# Minibinder variants against a DUF2769 domain-containing protein

The target is a DUF2769 domain-containing protein from Chloroflexota.

Target sequence: MPRIEYTKDNLGDCRCPNCPVRETSACIANRVAQIGQTQATVMSVPGAPARMPAPQAVQMLFCSHAVGKSECTDLNTSLACNCPGCPVWTRNDLGSTYFCTRGAAA

Starting minibinder: DDDEEEFELWFFAWIFRNLMRQLIRLLRRRGRGENINDEELIQLIRNIIIMRRQILRRLRRIIRRRQHQ

Folding the sequences together gives this model.
């Protein structure tokens, strides 16, 4: 099984942010807001380098083992997963979907 | 460096878009008569303002650097 690395390229190509499965999740939306607030605080420090968010907090790229499955319970798995249309999924020849509820080991 | 700042701009822009969609969604639900927690709505608006400020700050720095190259 290919390991999906937690990199800027993979984050930029990830289709999870627009996935219908998470669209109505208040839990995901609140956690994304928390990331924004945390990053804004870190970057108000003069001279601080730009940093990727912690993998456990990022709320995307769930196919990466570094990210892990979502802790949110309000994901709607009756809706179509974006994974088959995702560049990360395709170039790594992944065979599973709904990593947000199953985790990278699925 | 410039690559790190441009990634961060993209990431904050993504968060901003996500929060705006959530705000629109919540306002539509409120317009339909659903009870929406006012504290949650206010906090969402605050987070949107913070993200907009961070986006504009980074964008201005990137534009200024490109004008001097």
């Amino acid at each position: 099984m290919p390991r999906i690395e937690y990199t800027k390229d993979n984050l930029g190509d990830c289709r999870c942010p627009n996935c219908p499965v998470r669209e109505t999740s208040a839990c995901i939306a609140n956690r994304v807001a928390q990331i924004g607030q945390t990053q804004a605080t870190v970057m108000s420090v003069p001279g601080a380098p730009a940093r990727m968010p912690a993998p456990q907090a990022v709320q995307m790229l769930f196919c990466s083992h570094a990210v892990g499955k979502s802790e949110c319970t309000d994901l709607n798995t009756s809706l179509a997963c974006n994974c088959p249309g995702c560049p990360v999924w395709t170039r790594n020849d992944l065979g599973s979907t709904y990593f947000c509820t199953r985790g990278a080991a699925a | 460096d410039d690559d790190e700042e441009e990634f961060e701009l993209w990431f904050f822009a993504w968060i901003f878009r996500n929060l705006m969609r959530q705000l629109i969604r919540l306002l539509r639900r409120r317009g339909r008569g659903e009870n929406i927690n006012d504290e949650e709505l206010i906090q969402l608006i605050r987070n949107i303002i913070i993200m907009r400020r961070q986006i504009l700050r980074r964008l201005r720095r990137i534009i200024r650097r490109r004008q001097h190259q």

All structures and all shifts in binding described here are predictions, not measurements.

## Glu8 to Phe

With Glu8 changed to Phe in its first helix, the binder is predicted to bind far better. Glu8 touches only the target's Ala50, while the ring also reaches Arg51 in the same loop. A broad nonpolar face probably covers this loop better than a carboxylate, which prefers water. This variant becomes the running best.

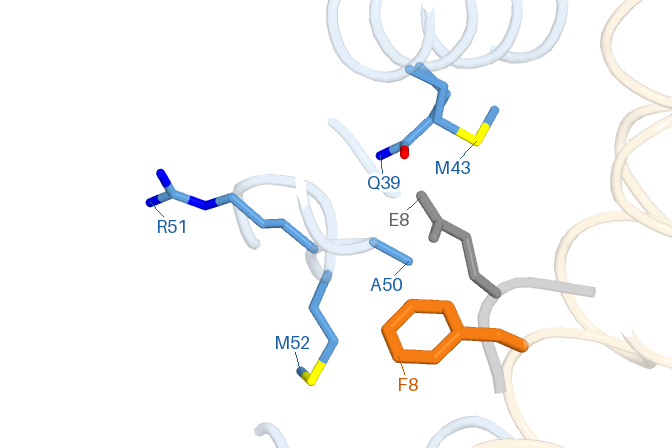
Glu8 to Phe, with the old side chain in gray, the new one in orange, and target residues including Ala50, Arg51 and Met52 in blue. Dashes in these pictures mark polar contacts in a single prediction; the text counts only contacts that most of the models share.

## Leu19 to Phe and Met51 to Phe

Changing Leu19 to Phe and, in the second helix, Met51 to Phe is computed to be favorable. Phe19 keeps the contact with the target's Ala33 and adds Gly36. Phe51 trades the target's Ala40 for Gly36 while retaining Gln39 and Met43. Glycine leaves a hollow on a helix that rings may cover well, though neither change can be credited alone. Both are carried forward.

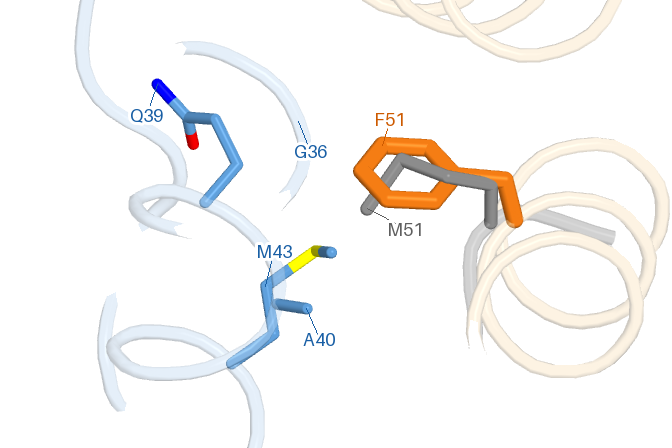
Met51 to Phe beside the target's Gly36, Gln39, Ala40 and Met43.

## Phe7 to Met, Phe12 to Leu and Ile50 to Val

The variant combining Phe7 to Met, Phe12 to Leu and Ile50 to Val is predicted to bind far worse and is dropped. Met7 adds contacts with the target's Tyr6 and Thr7, but Leu12 loses the target's Gln39 and Ala50, keeping only Met43. Position 50 shifts from the target's Ala40 to Met43. Removing two rings may cost more than the new contacts return.

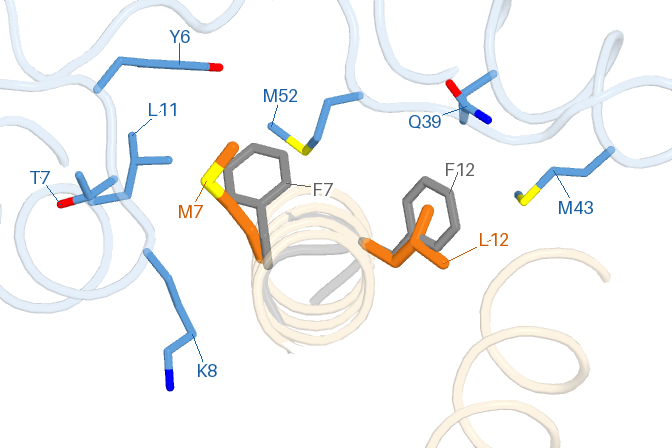
Phe7 to Met and Phe12 to Leu near the target's Lys8, Leu11 and Met43, with the old binder laid onto the new pose.

## Phe8 to Met

Phe8 to Met alone is computed to be strongly unfavorable. The ring spans the target's Ala50, Arg51 and Met52 in the running best, whereas methionine reaches only Ala50. Being nonpolar is apparently not enough without a broad, flat shape. Phe8 stays.

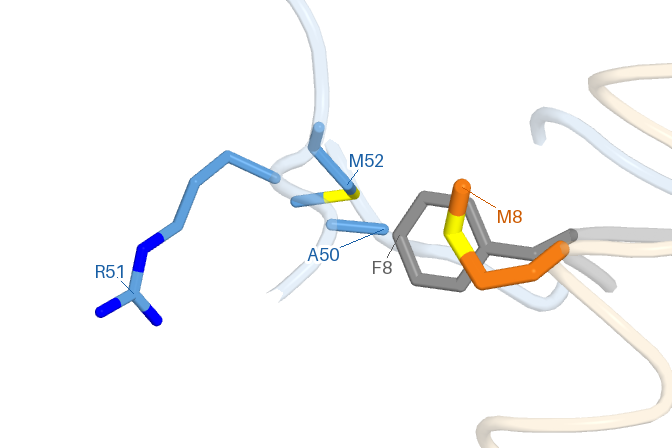
Phe8 to Met against the target's Ala50, Arg51 and Met52.

## Glu4 to Asp

Shortening Glu4 to Asp leaves predicted binding about the same. Either acid forms a salt bridge with the target's Lys8, and Asp4 also rests against that residue. The charge pair seems to tolerate either length, and the running best keeps Glu4.

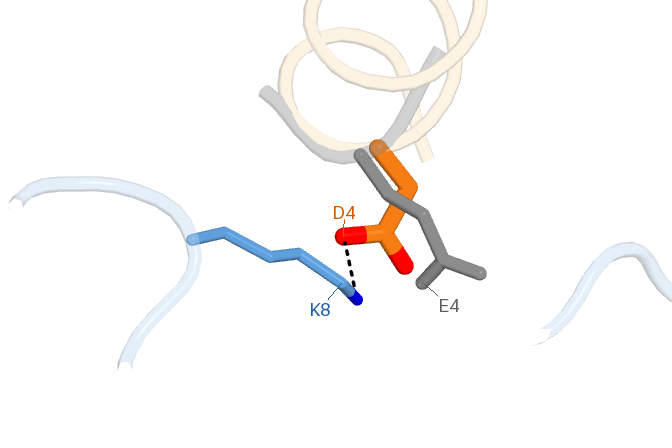
Glu4 to Asp next to the target's Lys8.

## Phe7 to Met, Phe8 to Glu and Trp10 to Leu

Together, Phe7 to Met, Phe8 to Glu and Trp10 to Leu are computed to be highly unfavorable. On the target, Met7 gains Tyr6 and Thr7 but loses Met52, and Glu8 gives up Ala50 and Arg51. Leu10 meets only the target's Gly12, where tryptophan also covers Leu11, Pro17 and Met60. The loss of so much aromatic surface is a likely cause, and none of the changes is kept.

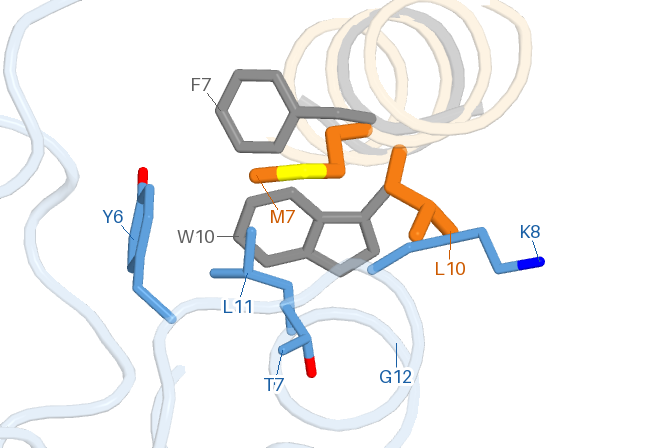
Phe7 to Met and Trp10 to Leu near the target's Lys8, Leu11 and Gly12, with the old binder overlaid on the new pose.

## Glu4 to Arg, Phe8 to Val and Arg25 to Leu

A variant with Glu4 to Arg, Phe8 to Val and Arg25 to Leu is predicted to bind far worse and is set aside. It cannot be placed reliably on the target, so its contacts are unknown. Arg4 might repel the target's Lys8, and Val8 is probably too short to span the target loop from Ala50 to Met52. Arg25 has little to lose, only grazing the target's Ala29.

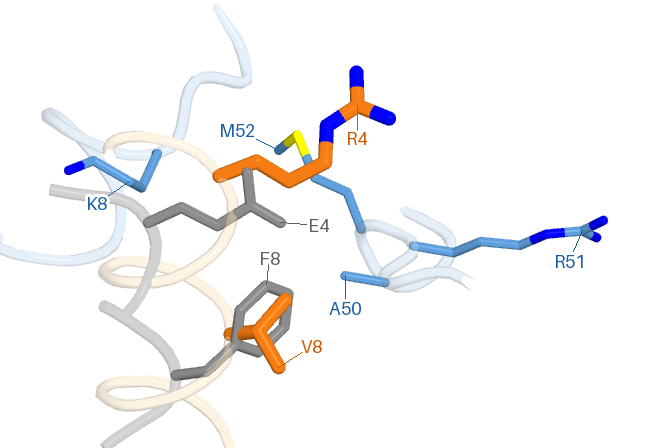
Phe8 to Val and Glu4 to Arg with the target's Lys8, Ala50, Arg51 and Met52.

## Glu4 to Asp, Phe19 to Ile and Gln43 to Arg

Combining Glu4 to Asp, Phe19 to Ile and Gln43 to Arg is computed to be unfavorable. Asp4 preserves the salt bridge and Arg43 makes fuller contact with the target's Gln37, but Ile19 loses the target's Ala33 and Gly36. Since Asp4 alone is neutral, the missing ring is a plausible cause, although Arg43 may contribute. The running best is unchanged.

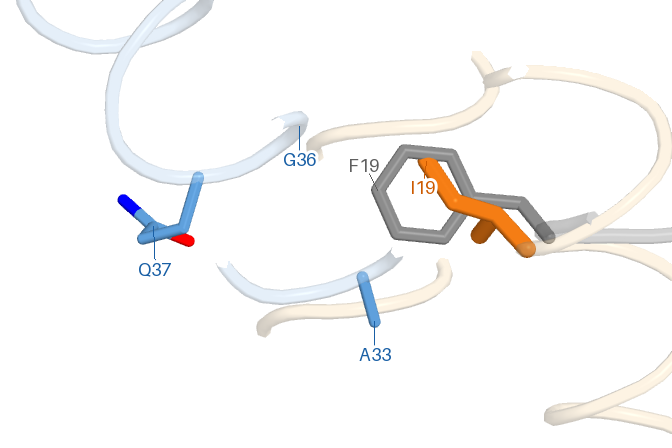
Phe19 to Ile opposite the target's Ala33, Gly36 and Gln37.

## Asp3 to Tyr, Trp14 to Tyr and Gln22 to Met

With Asp3 to Tyr, Trp14 to Tyr and Gln22 to Met, the binder is predicted to bind better. Asp3 has no lasting partner, whereas Tyr3 lies against the target's Lys8 and Asp9 and hydrogen bonds to the latter. Met22 exchanges a hydrogen bond to the target's Asn30 for nonpolar contact with Ala29 and Ala33.

Tyr14 keeps tryptophan's contacts with the target's Pro17, Val32 and Met60, and adds hydrogen bonds to Arg22 and the backbone of Val58 and Gln59. A ring tipped with a hydroxyl seems suited to this partly polar site. The three changes cannot be weighed separately, and all enter the running best.

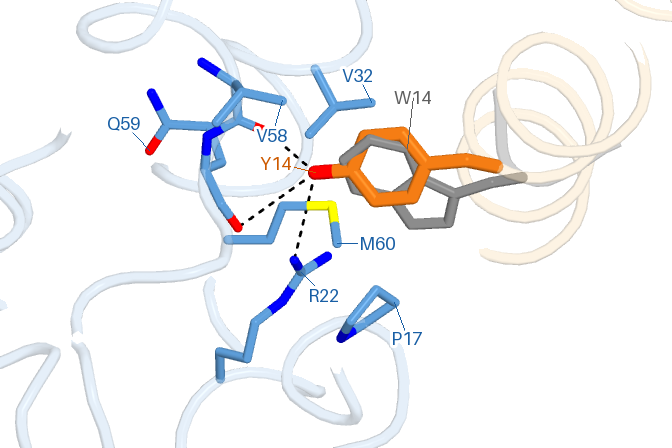
Trp14 to Tyr among the target's Pro17, Arg22, Val32, Val58, Gln59 and Met60.

## Ile15 to Leu

Ile15 to Leu is computed to be roughly neutral. Leucine touches the target's Ile35 as well as Gly36, but the binder's Phe7 loses the target's Pro53, and Tyr14 loses its bond to the target's Gln59. Small gains and losses may cancel, and Ile15 remains.

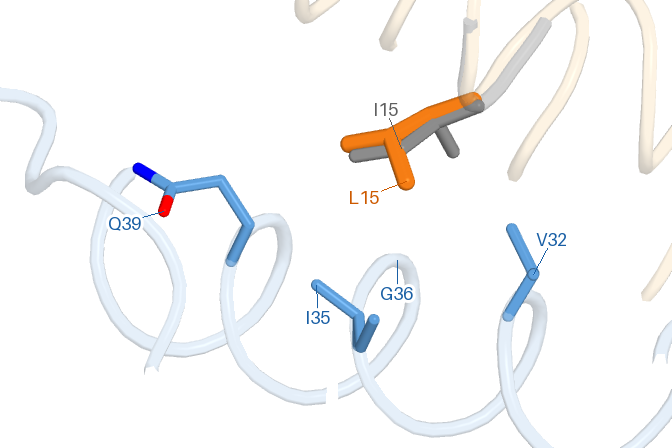
Ile15 to Leu facing the target's Val32, Ile35, Gly36 and Gln39.

## Ile15 to Phe

Enlarging Ile15 to Phe gives a variant predicted to bind far worse. The ring reaches beyond the target's Gly36 to Val32, Ile35 and Gln39, yet the binder's Phe11 loses its contact with that same Ile35. Phe7 and Tyr14 suffer the losses seen with leucine. A ring here probably crowds its neighbors, and it is not kept.

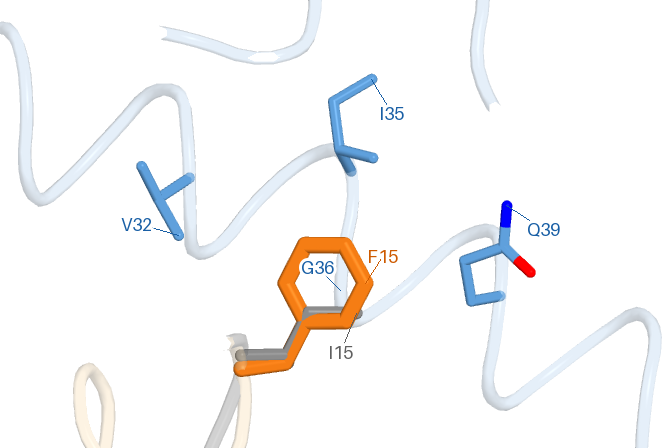
Ile15 to Phe facing the target's Val32, Ile35, Gly36 and Gln39.

## Phe7 to His, Phe19 to Leu and Arg25 to Ser

The set of Phe7 to His, Phe19 to Leu and Arg25 to Ser is computed to be strongly unfavorable and is dropped. No dependable bound structure emerges to explain it. Polar histidine may suit the target's Leu11, Met52 and Pro53 poorly, while the smaller Leu19 and Ser25 risk contacts with the target's Gly36 and Glu23, respectively.

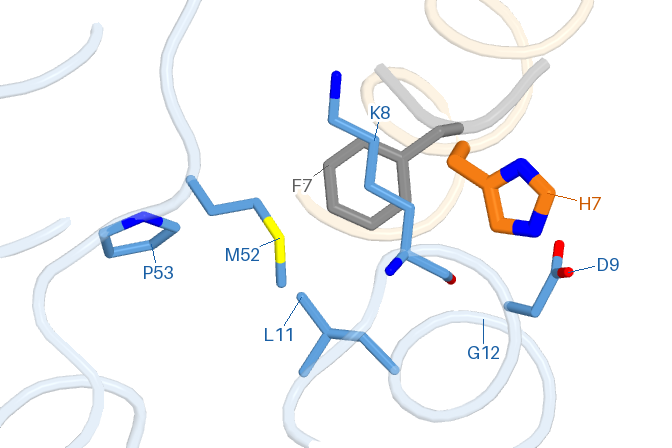
Phe7 to His with the target's Lys8, Leu11, Met52 and Pro53.

## Phe8 to His

When Phe8 changes to His, the binder is predicted to bind worse. Histidine touches the target's Ala50 and hydrogen bonds to its backbone, but leaves Arg51 and Met52. The new bond apparently does not repay the lost coverage of the loop, so Phe8 is retained.

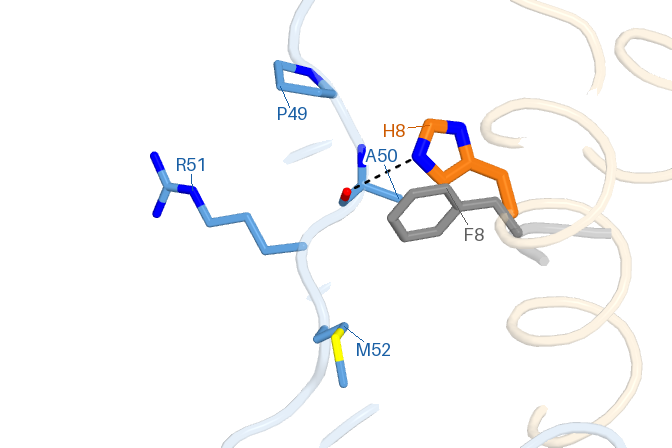
Phe8 to His along the target's Pro49, Ala50, Arg51 and Met52.

## Ile15 to Leu and Ile50 to Val

Pairing Ile15 to Leu with Ile50 to Val makes little difference to predicted binding. Leu15 again adds the target's Ile35. Either residue at binder position 50 only brushes the target's Ala40 and Met43, suggesting that this position contributes little. Neither change is adopted.

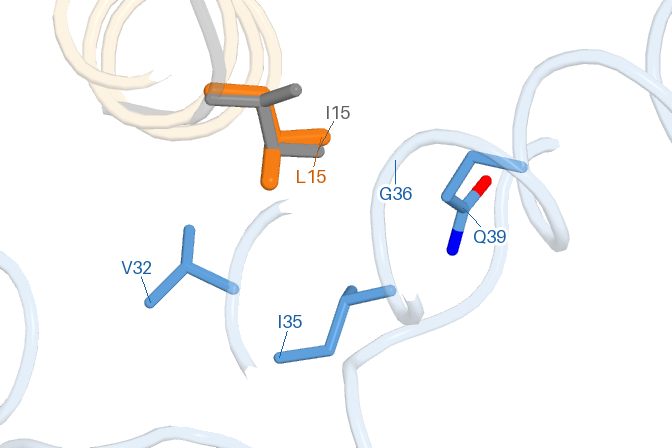
Ile15 to Leu beside the target's Val32, Ile35, Gly36 and Gln39.

## Glu4 to Asp, alongside Tyr3

Glu4 to Asp, now next to the binder's Tyr3, is computed to be about neutral. The salt bridge to the target's Lys8 fades to a glancing contact, and Tyr3 loses the target's Lys8 and Asp9. These interactions near the end of the helix therefore seem dispensable. Glu4 stays.

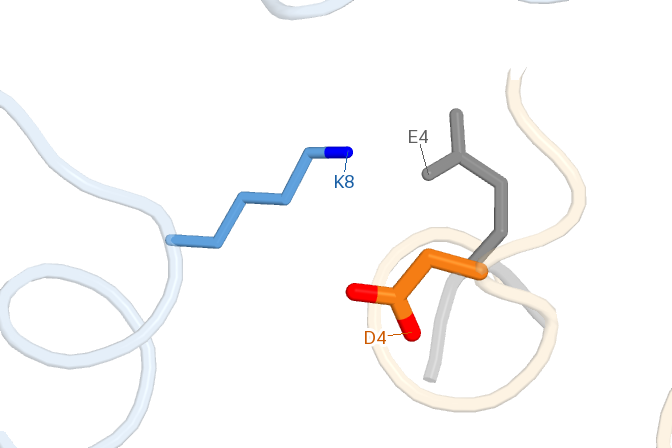
Glu4 to Asp near the target's Lys8.

## Phe11 to His

The single change of Phe11 to His is computed to be highly unfavorable. Phe11 sits against the target's Ile35, Gln39 and Pro53, bridging a helix and a loop. The variant has no reliable placement to compare, but burying a polar ring in this largely nonpolar site is probably costly. The running best keeps Phe11.

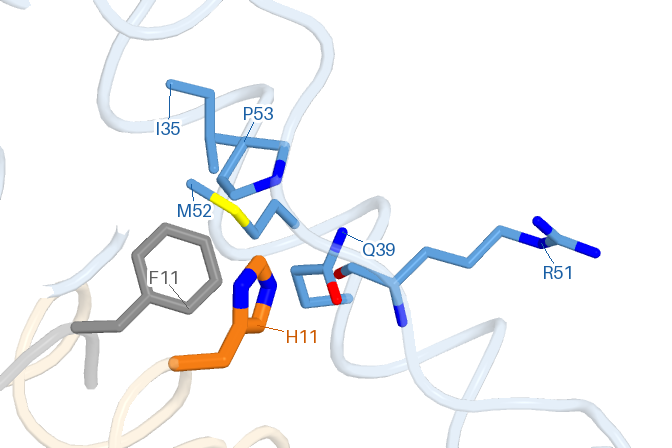
Phe11 to His with the target's Ile35, Gln39 and Pro53.

## Phe7 to Met and Ile15 to Leu

Carrying Phe7 to Met and Ile15 to Leu, the binder is predicted to bind far worse. Met7 holds the target's Lys8 and Leu11 but loses Met52 and Pro53, while Leu15 adds the target's Gln39. Leu15 alone is neutral, which points to position 7, where the ring may help by linking two target segments. Both changes are dropped.

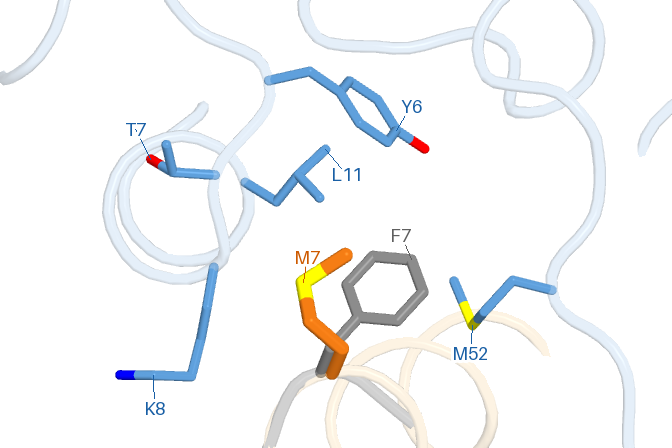
Phe7 to Met near the target's Lys8, Leu11 and Met52, with the old binder superposed on the new pose.

## Phe7 to Met, Trp10 to Ile and Asn18 to Phe

The variant with Phe7 to Met, Trp10 to Ile and Asn18 to Phe is predicted to bind about as well as the running best, which stands. Met7 again loses the target's Met52 and Pro53, and Ile10 swaps the target's Met60 for Lys8. Phe18 gives up a hydrogen bond to the target's Ala29 backbone but covers Ala33 along with Ala29 and Val32. Phe18 or Ile10 may offset Met7, though the contacts do not settle how.

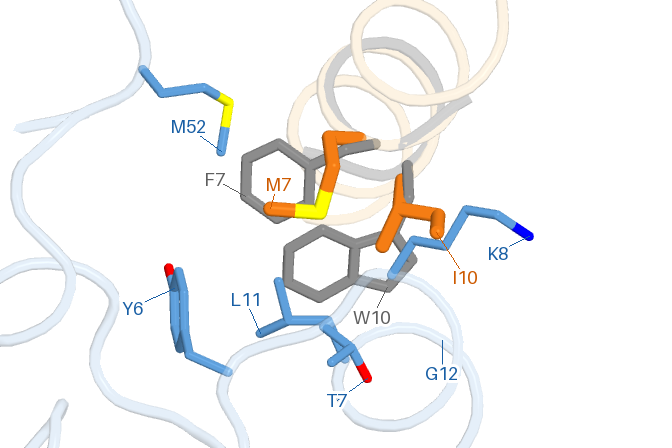
Phe7 to Met and Trp10 to Ile near the target's Tyr6, Lys8, Leu11 and Gly12, with the old binder laid onto the new pose.

## Phe7 to Val and Arg25 to Ser

Changing Phe7 to Val and Arg25 to Ser is computed to be unfavorable. Val7 loses the target's Leu11 and Pro53. Ser25 lacks arginine's hydrogen bond to the target's Glu23 backbone and its contact with Thr24, although the binder's Arg21 gains a salt bridge to that glutamate. Both new side chains may be too short, and neither is kept.

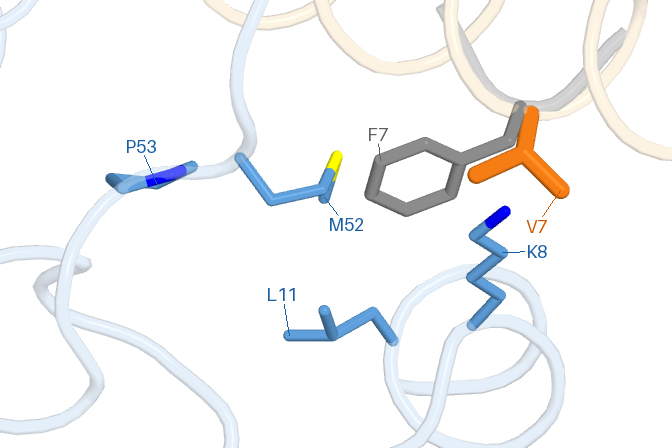
Phe7 to Val beside the target's Lys8, Leu11, Met52 and Pro53.

## The final design and what the target wants

The overall best combines Asp3 to Tyr, Glu8 to Phe, Trp14 to Tyr, Leu19 to Phe, Gln22 to Met and Met51 to Phe. It is predicted to bind far better than the start, with a confidently modelled interface.

Final sequence: DDYEEEFFLWFFAYIFRNFMRMLIRLLRRRGRGENINDEELIQLIRNIIIFRRQILRRLRRIIRRRQHQ

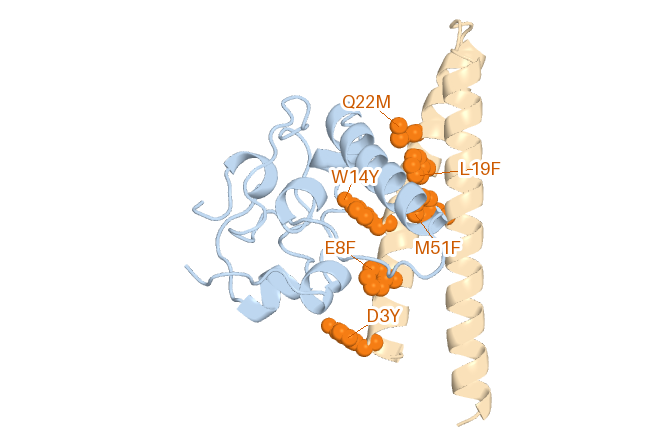
The final complex, with the target in pale blue, the binder in pale orange and side chains that differ from the start as orange spheres.

The predictions favor an aromatic face on the binder's first helix. Single changes support Phe8 over the target's Ala50 to Met52 loop and Phe11 against its Ile35 and Pro53. Phe7 is generally preferred, though one combination tolerates methionine. Evidence from grouped changes favors Phe19 and Phe51 around the target's Gly36, a hydrogen-bonding Tyr14 and a nonpolar Met22. The binder's Trp10 and Phe12 extend this face, but neither is tested alone.

Binder position 15 does best with a medium aliphatic residue, Ile or Leu, while position 4 accepts either acid and position 50 accepts Ile or Val. The predictions argue against phenylalanine at 15, histidine at 8 or 11, and a flexible or acidic side chain at 8.